Side-chain substitutions in an antibody Fv against a bacterial cytoplasmic protein

The target was a cytoplasmic protein from the Bacteroidota/Chlorobiota group, or possibly a single domain of that protein. The site was mostly helical, bringing together residues near the amino terminus with a later stretch in which two helical segments meet at a glycine. Its surface mixed leucines and isoleucines with polar side chains, many of them acidic.

Target sequence: MDKQILIDLVTKRMPFGKYKGKLLCDIPEHYLVWMHGQGFPEGKLGMWLHTLYEIRLNGLEDILRELRRNY

The binder was an antibody Fv with this starting sequence: VH: EVQLVQSGAEVKKPGSSVKVSCKASGGTLGLYYYSWVRQAPGQGLEWMGGILPPEDWKNYAQKFQGRVTITADESTSTAYMELSSLRSEDTAVYYCARLALGPGGDLIWGQGTLVTVSS VL: NFMLTQPHSVSESPGKTVTISCTRSSGSIGSYNVYWYQQRPGSAPTTVIYRTTERASGVPDRFSGSIDSSSNSASLTISGLKTEDEADYYCQSNDRSLFVIVFGGGTKLTVL

Predicted starting complex, target first:
């Protein structure tokens, strides 16, 4: 279950907006910062984007890079 | 509310090993980064390493590389830190701390485990 | 690696405001989360500030976190000082390029 969230970040795509169709893990940091200020969407998408935001600001993005190689 | 409950105090001889446990009470290990941090008497906080259990993704501070092993057991919701080749300088309180990677963002600390290394 | 430098001690009178600095030696302070911990003697640390500016649950709003890009530092500001604020305070941050967690050396706050 918790591992699936990380897998989703490297496999799911943004469904709307400026970065529609881009892998979630490829969304630029400045856009995540902006979304954090506006409020992330409700539901799973919001949870995914917030998780991605925290991964980047805690310096943990190498885990996503490694995981992406396997999916 | 989840708490981090650590194993009890230990007295060890130089050259031996110690394994400290950190149990996430009331839940799973989850999508959290578990750090191990120690504090020698009268000293500051020193990061030793950590683990992201869902991916078995581990990092060790350079100072402890080769002496520390960090693991997790999802079935018991417990993280572990094992420090080998103990010296008197390893006498410290050992803490686990949990960093949330999703919404919520809390960082919580275990109660600490005193490890005394004496001849 | 990088270092986080804190003053060894600070002191101030009850009711006043104190600021504890945390200066990062390399890399931008604003690129990573900064955490602040309070530790009373004989106790485990507790989180006061997470995500650079967010108060942990139960922490009074007289505690605040900020950054200053020009000095490459983070600050913990405590207004309306109370005697129970007397403790050691540690900052913490990280680095993306080589994952490492670093603590500042700690600051002893005395409330006189």
């Amino acid at each position: 279950m918790d591992k699936q969230i990380l897998i989703d970040l490297v496999t799911k795509r943004m469904p709307f907006g400026k970065y529609k169709g881009k892998l979630l893990c490829d969304i630029p940091e400045h856009y995540l910062v902006w979304m954090h200020g506006q409020g992330f969407p409700e539901g799973k998408l919001g949870m995914w984007l917030h998780t991605l935001y925290e991964i980047r600001l805690n310096g943990l993005e190498d885990i996503l890079r490694e995981l992406r190689r396997n999916y | 509310e989840v708490q981090l409950v650590q194993s009890g105090a230990e007295v060890k001889k130089p050259g031996s090993s110690v394994k400290v446990s950190c149990k996430a009470s009331g839940g799973t290990l989850g999508l959290y980064y578990y750090s191990w941090v120690r504090q020698a008497p009268g000293q500051g906080l020193e990061w030793m390493g950590g683990i992201l259990p869902p991916e078995d993704w581990k990092n060790y501070a350079q100072k402890f590389q080769g002496r520390v092993t960090i693991t997790a057991d999802e079935s018991t919701s417990t993280a572990y830190m094992e420090l080998s080749s103990l010296r008197s300088e390893d006498t410290a309180v050992y803490y686990c701390a949990r960093l949330a990677l999703g919404p919520g963002g809390d960082l919580i600390w275990g109660q600490g485990t005193l490890v005394t290394v004496s001849s | 690696n990088f270092m986080l430098t804190q003053p060894h001690s600070v002191s101030e009178s009850p009711g006043k405001t104190v600021t504890i600095s945390c200066t990062r030696s390399s890399g931008s302070i604003g690129s990573y989360n900064v955490y602040w911990y309070q530790q009373r003697p004989g106790s485990a640390p507790t989180t006061v500030i997470y995500r650079t500016t967010e108060r942990a649950s139960g922490v009074p709003d007289r505690f605040s976190g900020s950054i200053d890009s020009s000095s490459n530092s983070a600050s913990l500001t405590i207004s309306g000082l109370k005697t129970e604020d007397e403790a050691d305070y540690y900052c913490q941050s990280n680095d993306r390029s080589l994952f490492v967690i670093v603590f500042g050396g700690g600051t002893k706050l005395t409330v006189l």

Residues are numbered sequentially along each chain, without an antibody numbering scheme. All complexes were computer models, so every contact and binding outcome described here was a prediction and not a measurement. Each round made one substitution in the parent, meaning the best design up to that point, and compared the variant with it.

1. The predicted effect of light-chain N94Y on binding was negative. In the parent, this CDR-L3 asparagine lay against target N58 and formed a hydrogen bond to the backbone of target G59. The variant could not be placed reliably on the target, so the contacts of the tyrosine were unknown. One possibility is that its hydroxyl, held at the far end of a rigid ring, found neither room nor a partner there. The substitution was not kept.

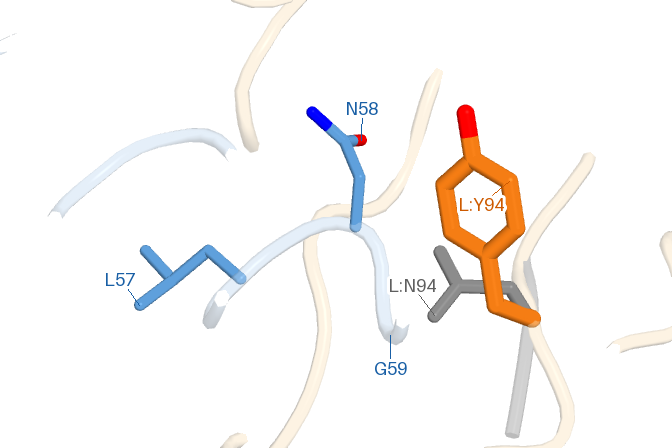
Light-chain N94Y is laid onto the parent's pose, with the old side chain in gray, the new one in orange and target L57, N58 and G59 in blue. Throughout, dashed lines are the polar contacts of just the one model drawn; some don't hold up in repeat predictions, and the text doesn't count them.

2. With heavy-chain L31D, affinity for the target was expected to decrease sharply. The CDR-H1 leucine had rested on target D2, I5 and L6, near the amino terminus, and modelling gave no dependable arrangement for the variant. Aspartate offers little nonpolar surface to an isoleucine or a leucine, and it would also have brought a negative charge close to target D2. Either feature could have contributed to the loss, and leucine was retained.

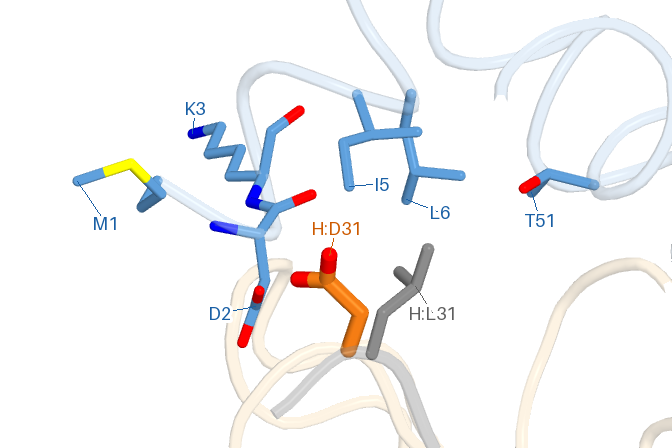
Heavy-chain L31D is superimposed on the parent's pose beside target M1, D2, K3, I5, L6 and T51.

3. Modelled binding by the light-chain R96Y variant trailed far behind that of the parent. This CDR-L3 arginine had formed salt bridges with target E29 and E61, donated a hydrogen bond to the backbone of target R56, and lain against target G59 and E61. How the variant would sit was uncertain, but a neutral tyrosine cannot form salt bridges. The loss of a positive charge beside an acidic patch was therefore a likely cause, and the parent stood.

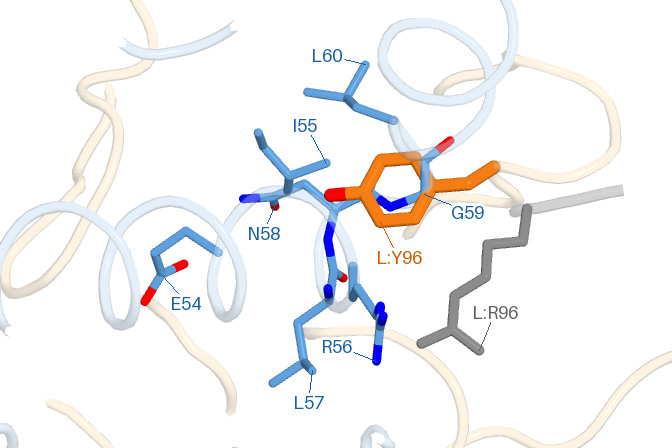
Light-chain R96Y is overlaid on the parent's pose alongside target residues E54 through L60.

4. Light-chain R96W had a negative effect on computed binding. No trustworthy pose emerged to show what replaced the arginine's links to target E29, E61 and the R56 backbone. Tryptophan is large and can donate a hydrogen bond, but like tyrosine it is uncharged and has a rigid ring system. Together, the two aromatic variants suggested that bulk could not stand in for the charge and flexible reach of arginine, which stayed in place.

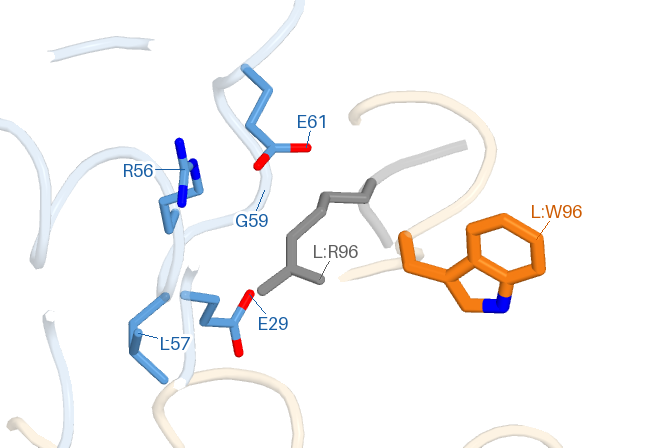
Light-chain R96W is shown with target E29, R56, L57, G59 and E61.

5. On making light-chain Y32G, affinity was predicted to decrease. The CDR-L1 tyrosine had only grazed target L57, and the variant had no well-defined position on the target, so the contacts did not explain the result. Glycine makes a backbone more flexible, however, and may have loosened the loop. That could matter because the next residue, light-chain N33, formed hydrogen bonds with target E54, N58 and the L57 backbone. The glycine was discarded.

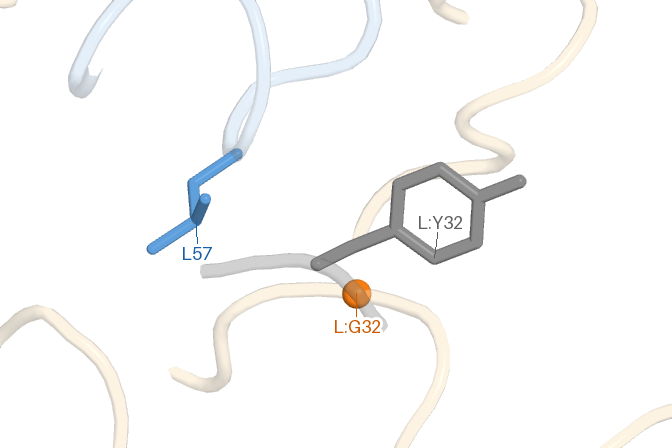
Light-chain Y32G is shown next to target L57.

6. Predicted binding by the light-chain N94F variant far surpassed that of the parent. Phenylalanine kept the contact with target N58 but gave up the asparagine's hydrogen bond to the target G59 backbone, while heavy-chain Y33 eased away from target L60. These changes alone did not account for the gain. The ring may have filled the space beside target N58 more snugly, at a lower cost in shedding water. Since tyrosine differs only by a hydroxyl, that group was the likely liability in round 1. The N94F variant became the parent.

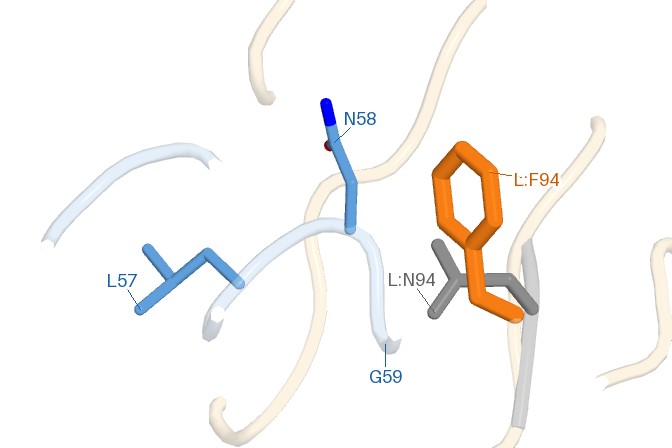
Light-chain N94F is shown with target L57, N58 and G59.

7. The computed effect of heavy-chain Y33R on binding was strongly negative. In the new parent this CDR-H1 tyrosine made only glancing contact with target L60, and the variant yielded no reliable complex. So small a contact could hardly explain so large a loss. Arginine may instead have placed an unpaired charge beside the nonpolar leucine, or the ring may have been needed to support neighbouring loops. Tyrosine was kept.

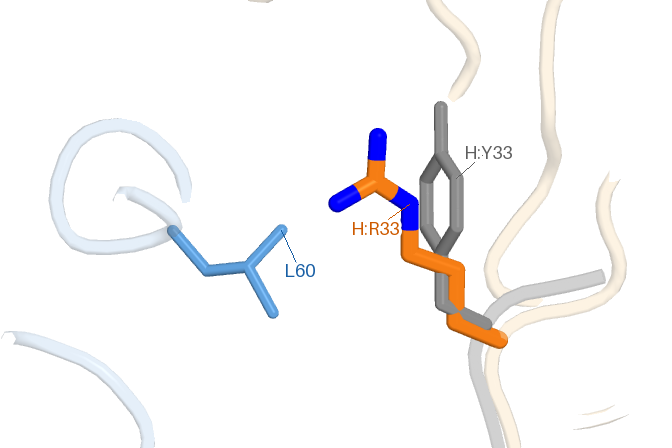
Heavy-chain Y33R is laid onto the parent's pose near target L60.

8. With heavy-chain W57V, affinity was expected to fall steeply. The CDR-H2 tryptophan had covered target L60 and I63 and formed a hydrogen bond to target E66, whereas valine reached only I63. An indole combines a broad nonpolar face with an NH donor, which suits a hydrophobic patch bordered by a carboxylate. Valine is hydrophobic too, but it was apparently too short to span the patch, and its side chain has no donor. The parent was unchanged.

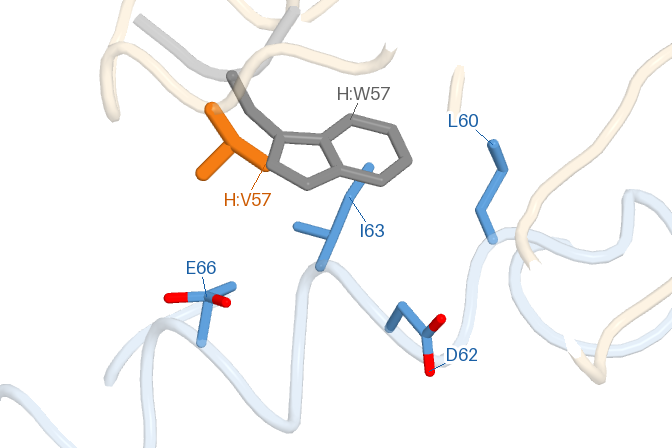
Heavy-chain W57V is shown with target L60, D62, I63 and E66.

9. Modelled binding by the light-chain F94M variant fell far short of the parent's. Methionine lay against target N58, as phenylalanine had. Contacts even appeared elsewhere, between heavy-chain L31 and target I5, heavy-chain Y33 and target L60, and light-chain Y32 and target G59, so the pattern of contacts did not explain the decline. A flexible thioether may simply have fitted less well than a flat, rigid ring. Phenylalanine was retained.

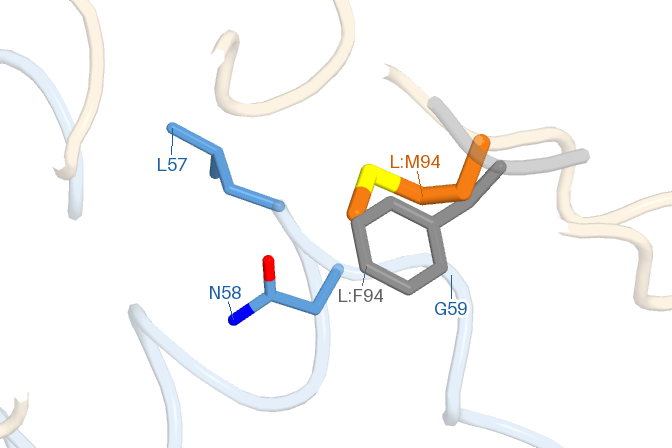
Light-chain F94M is shown beside target L57, N58 and G59.

10. Heavy-chain L101F had a strongly negative effect on predicted binding. This CDR-H3 position touched target I55 and L60 both before and after the substitution, leaving no lost partner to blame. Both side chains are nonpolar, so the difference probably lay in shape: a larger, planar ring may have crowded a space that accommodated the branched leucine. The substitution was dropped.

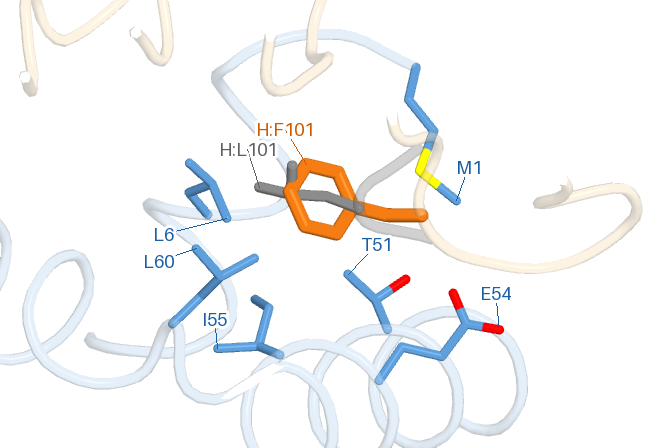
Heavy-chain L101F is shown among target M1, L6, T51, E54, I55 and L60.

11. In the case of light-chain F94G, affinity was predicted to decrease greatly. Glycine removed the ring that had rested on target N58, and the variant's placement on the target was unresolved. The substitution probably left a gap at the interface and may also have made CDR-L3 more mobile. Phenylalanine remained the most favorable residue tried at this position and stayed in the parent.

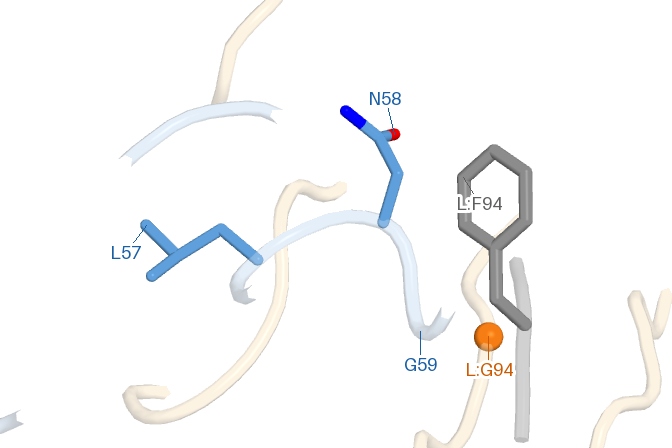
Light-chain F94G is shown with target L57, N58 and G59.

12. Computed binding by the light-chain N33W variant lagged far behind that of the parent. Tryptophan preserved this CDR-L1 position's hydrogen bond to target E54, along with its packing and backbone hydrogen bond with target L57, and it added packing against target Y53 and E54. Heavy-chain Y33 also met target L60, and light-chain Y32 met target L57 and G59. However, the asparagine's hydrogen bond to target N58 disappeared, and light-chain R96 lost its hold on target G59 and the R56 backbone. The extra surface seemed a poor exchange for these precise interactions, and asparagine was kept.

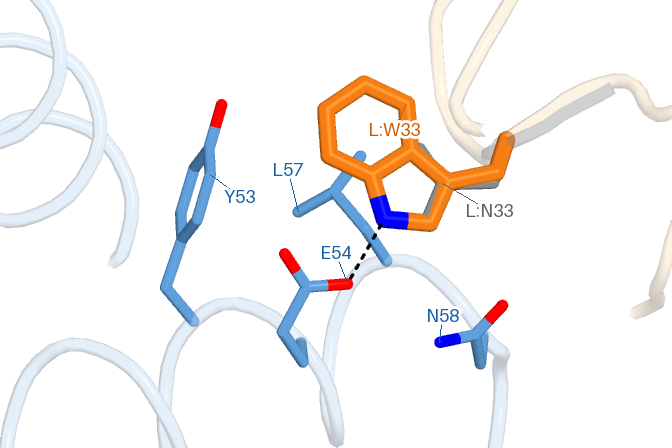
Light-chain N33W is shown with target Y53, E54, L57 and N58.

13. The modelled effect of heavy-chain L31H on binding was strongly negative. In this parent the leucine lay against target L6, while the histidine variant could not be positioned with confidence. Histidine is polar but usually uncharged, so charge repulsion could not readily explain both this result and that of L31D. The simpler inference was that this part of the target favored an aliphatic partner. Leucine again stayed.

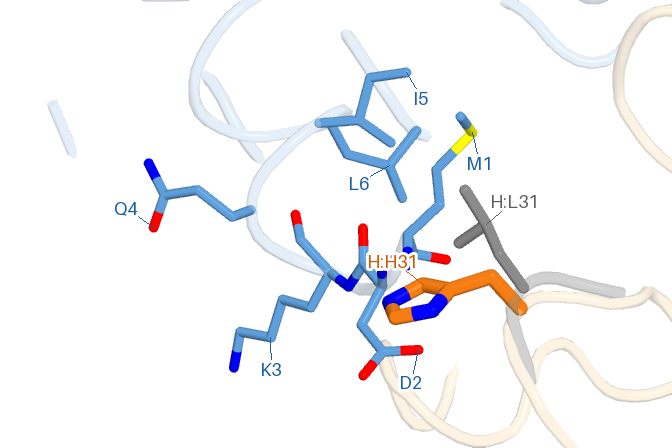
Heavy-chain L31H is overlaid on the parent's pose beside target residues M1 through L6.

14. With light-chain F99S, affinity for the target was expected to increase. The CDR-L3 phenylalanine had lain over target G59 and L60, whereas serine formed a hydrogen bond to target D62. Heavy-chain Y33 regained its packing against target L60 and heavy-chain W57 settled against target E66, although light-chain R96 lost its salt bridge to target E61. A small hydroxyl group suits a neighbouring aspartate, and removing the ring may have let the heavy-chain aromatics move closer. The substitution was carried forward alongside N94F.

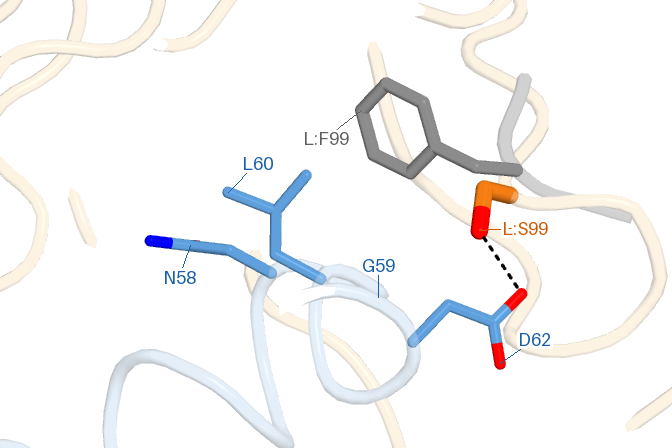
Light-chain F99S is shown with target N58, G59, L60 and D62.

15. Predicted binding by the light-chain Y32S variant surpassed that of the parent. Tyrosine had only brushed target R56 and L57, and serine made similarly faint contact with L57. The clearer change was at light-chain R96, which now lay against target R56 and recovered its salt bridge with target E61. Removing the ring may have given the arginine room. Glycine had also removed it, unfavorably and in an earlier parent, so serine perhaps supplied that room without making the loop too flexible. The substitution was kept.

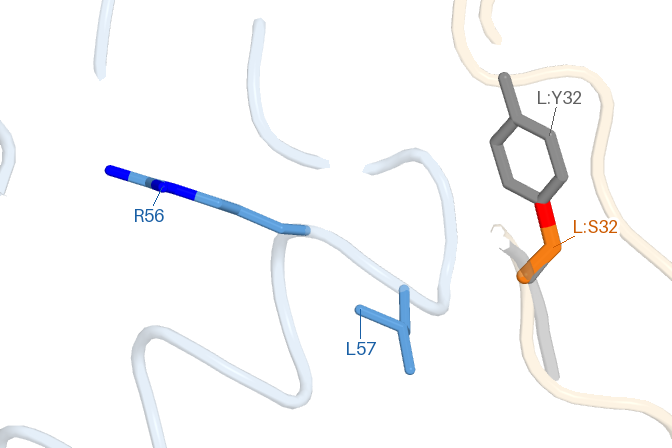
Light-chain Y32S is shown next to target R56 and L57.

The best design overall carried light-chain Y32S, N94F and F99S with an unchanged heavy chain. It was predicted to bind far better than the starting design, and its interface was modelled with confidence.

Final sequence: VH: EVQLVQSGAEVKKPGSSVKVSCKASGGTLGLYYYSWVRQAPGQGLEWMGGILPPEDWKNYAQKFQGRVTITADESTSTAYMELSSLRSEDTAVYYCARLALGPGGDLIWGQGTLVTVSS VL: NFMLTQPHSVSESPGKTVTISCTRSSGSIGSSNVYWYQQRPGSAPTTVIYRTTERASGVPDRFSGSIDSSSNSASLTISGLKTEDEADYYCQSFDRSLSVIVFGGGTKLTVL

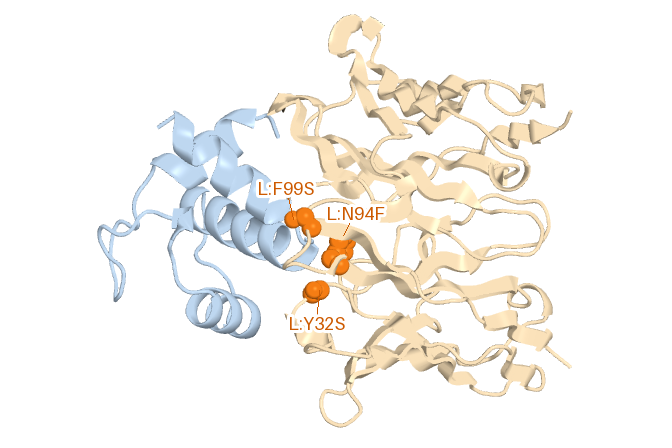
The whole final complex is shown with the target in pale blue, the binder in pale orange and the side chains that differ from the start as orange spheres.

The predictions favored a binder whose light chain gripped the region around target N58 and G59 with well-placed polar groups. Light-chain N33 formed hydrogen bonds with target E54, N58 and the L57 backbone, and light-chain R96 supplied a long, positive side chain for target E29 and E61. Light-chain Y35 and R51 also engaged target N58 and E54, respectively, although neither was varied. Within this network, the models preferred an aromatic ring without a hydroxyl at light-chain position 94, and a small serine at light-chain positions 32 and 99.

From the heavy chain, the predictions favored largely nonpolar side chains of the appropriate shape: leucines at positions 31 and 101, both beside target L6 in the final complex, tyrosine at position 33 against target L60, and tryptophan at position 57 reaching from target L60 and I63 to E66. They argued against the polar or charged replacements tried at heavy-chain positions 31 and 33, a small side chain at heavy-chain 57, and glycine at light-chain 32 or 94. They likewise disfavored aromatic bulk at heavy-chain 101 and at light-chain 33 and 96, where shape, hydrogen bonding or charge appeared to matter more than size.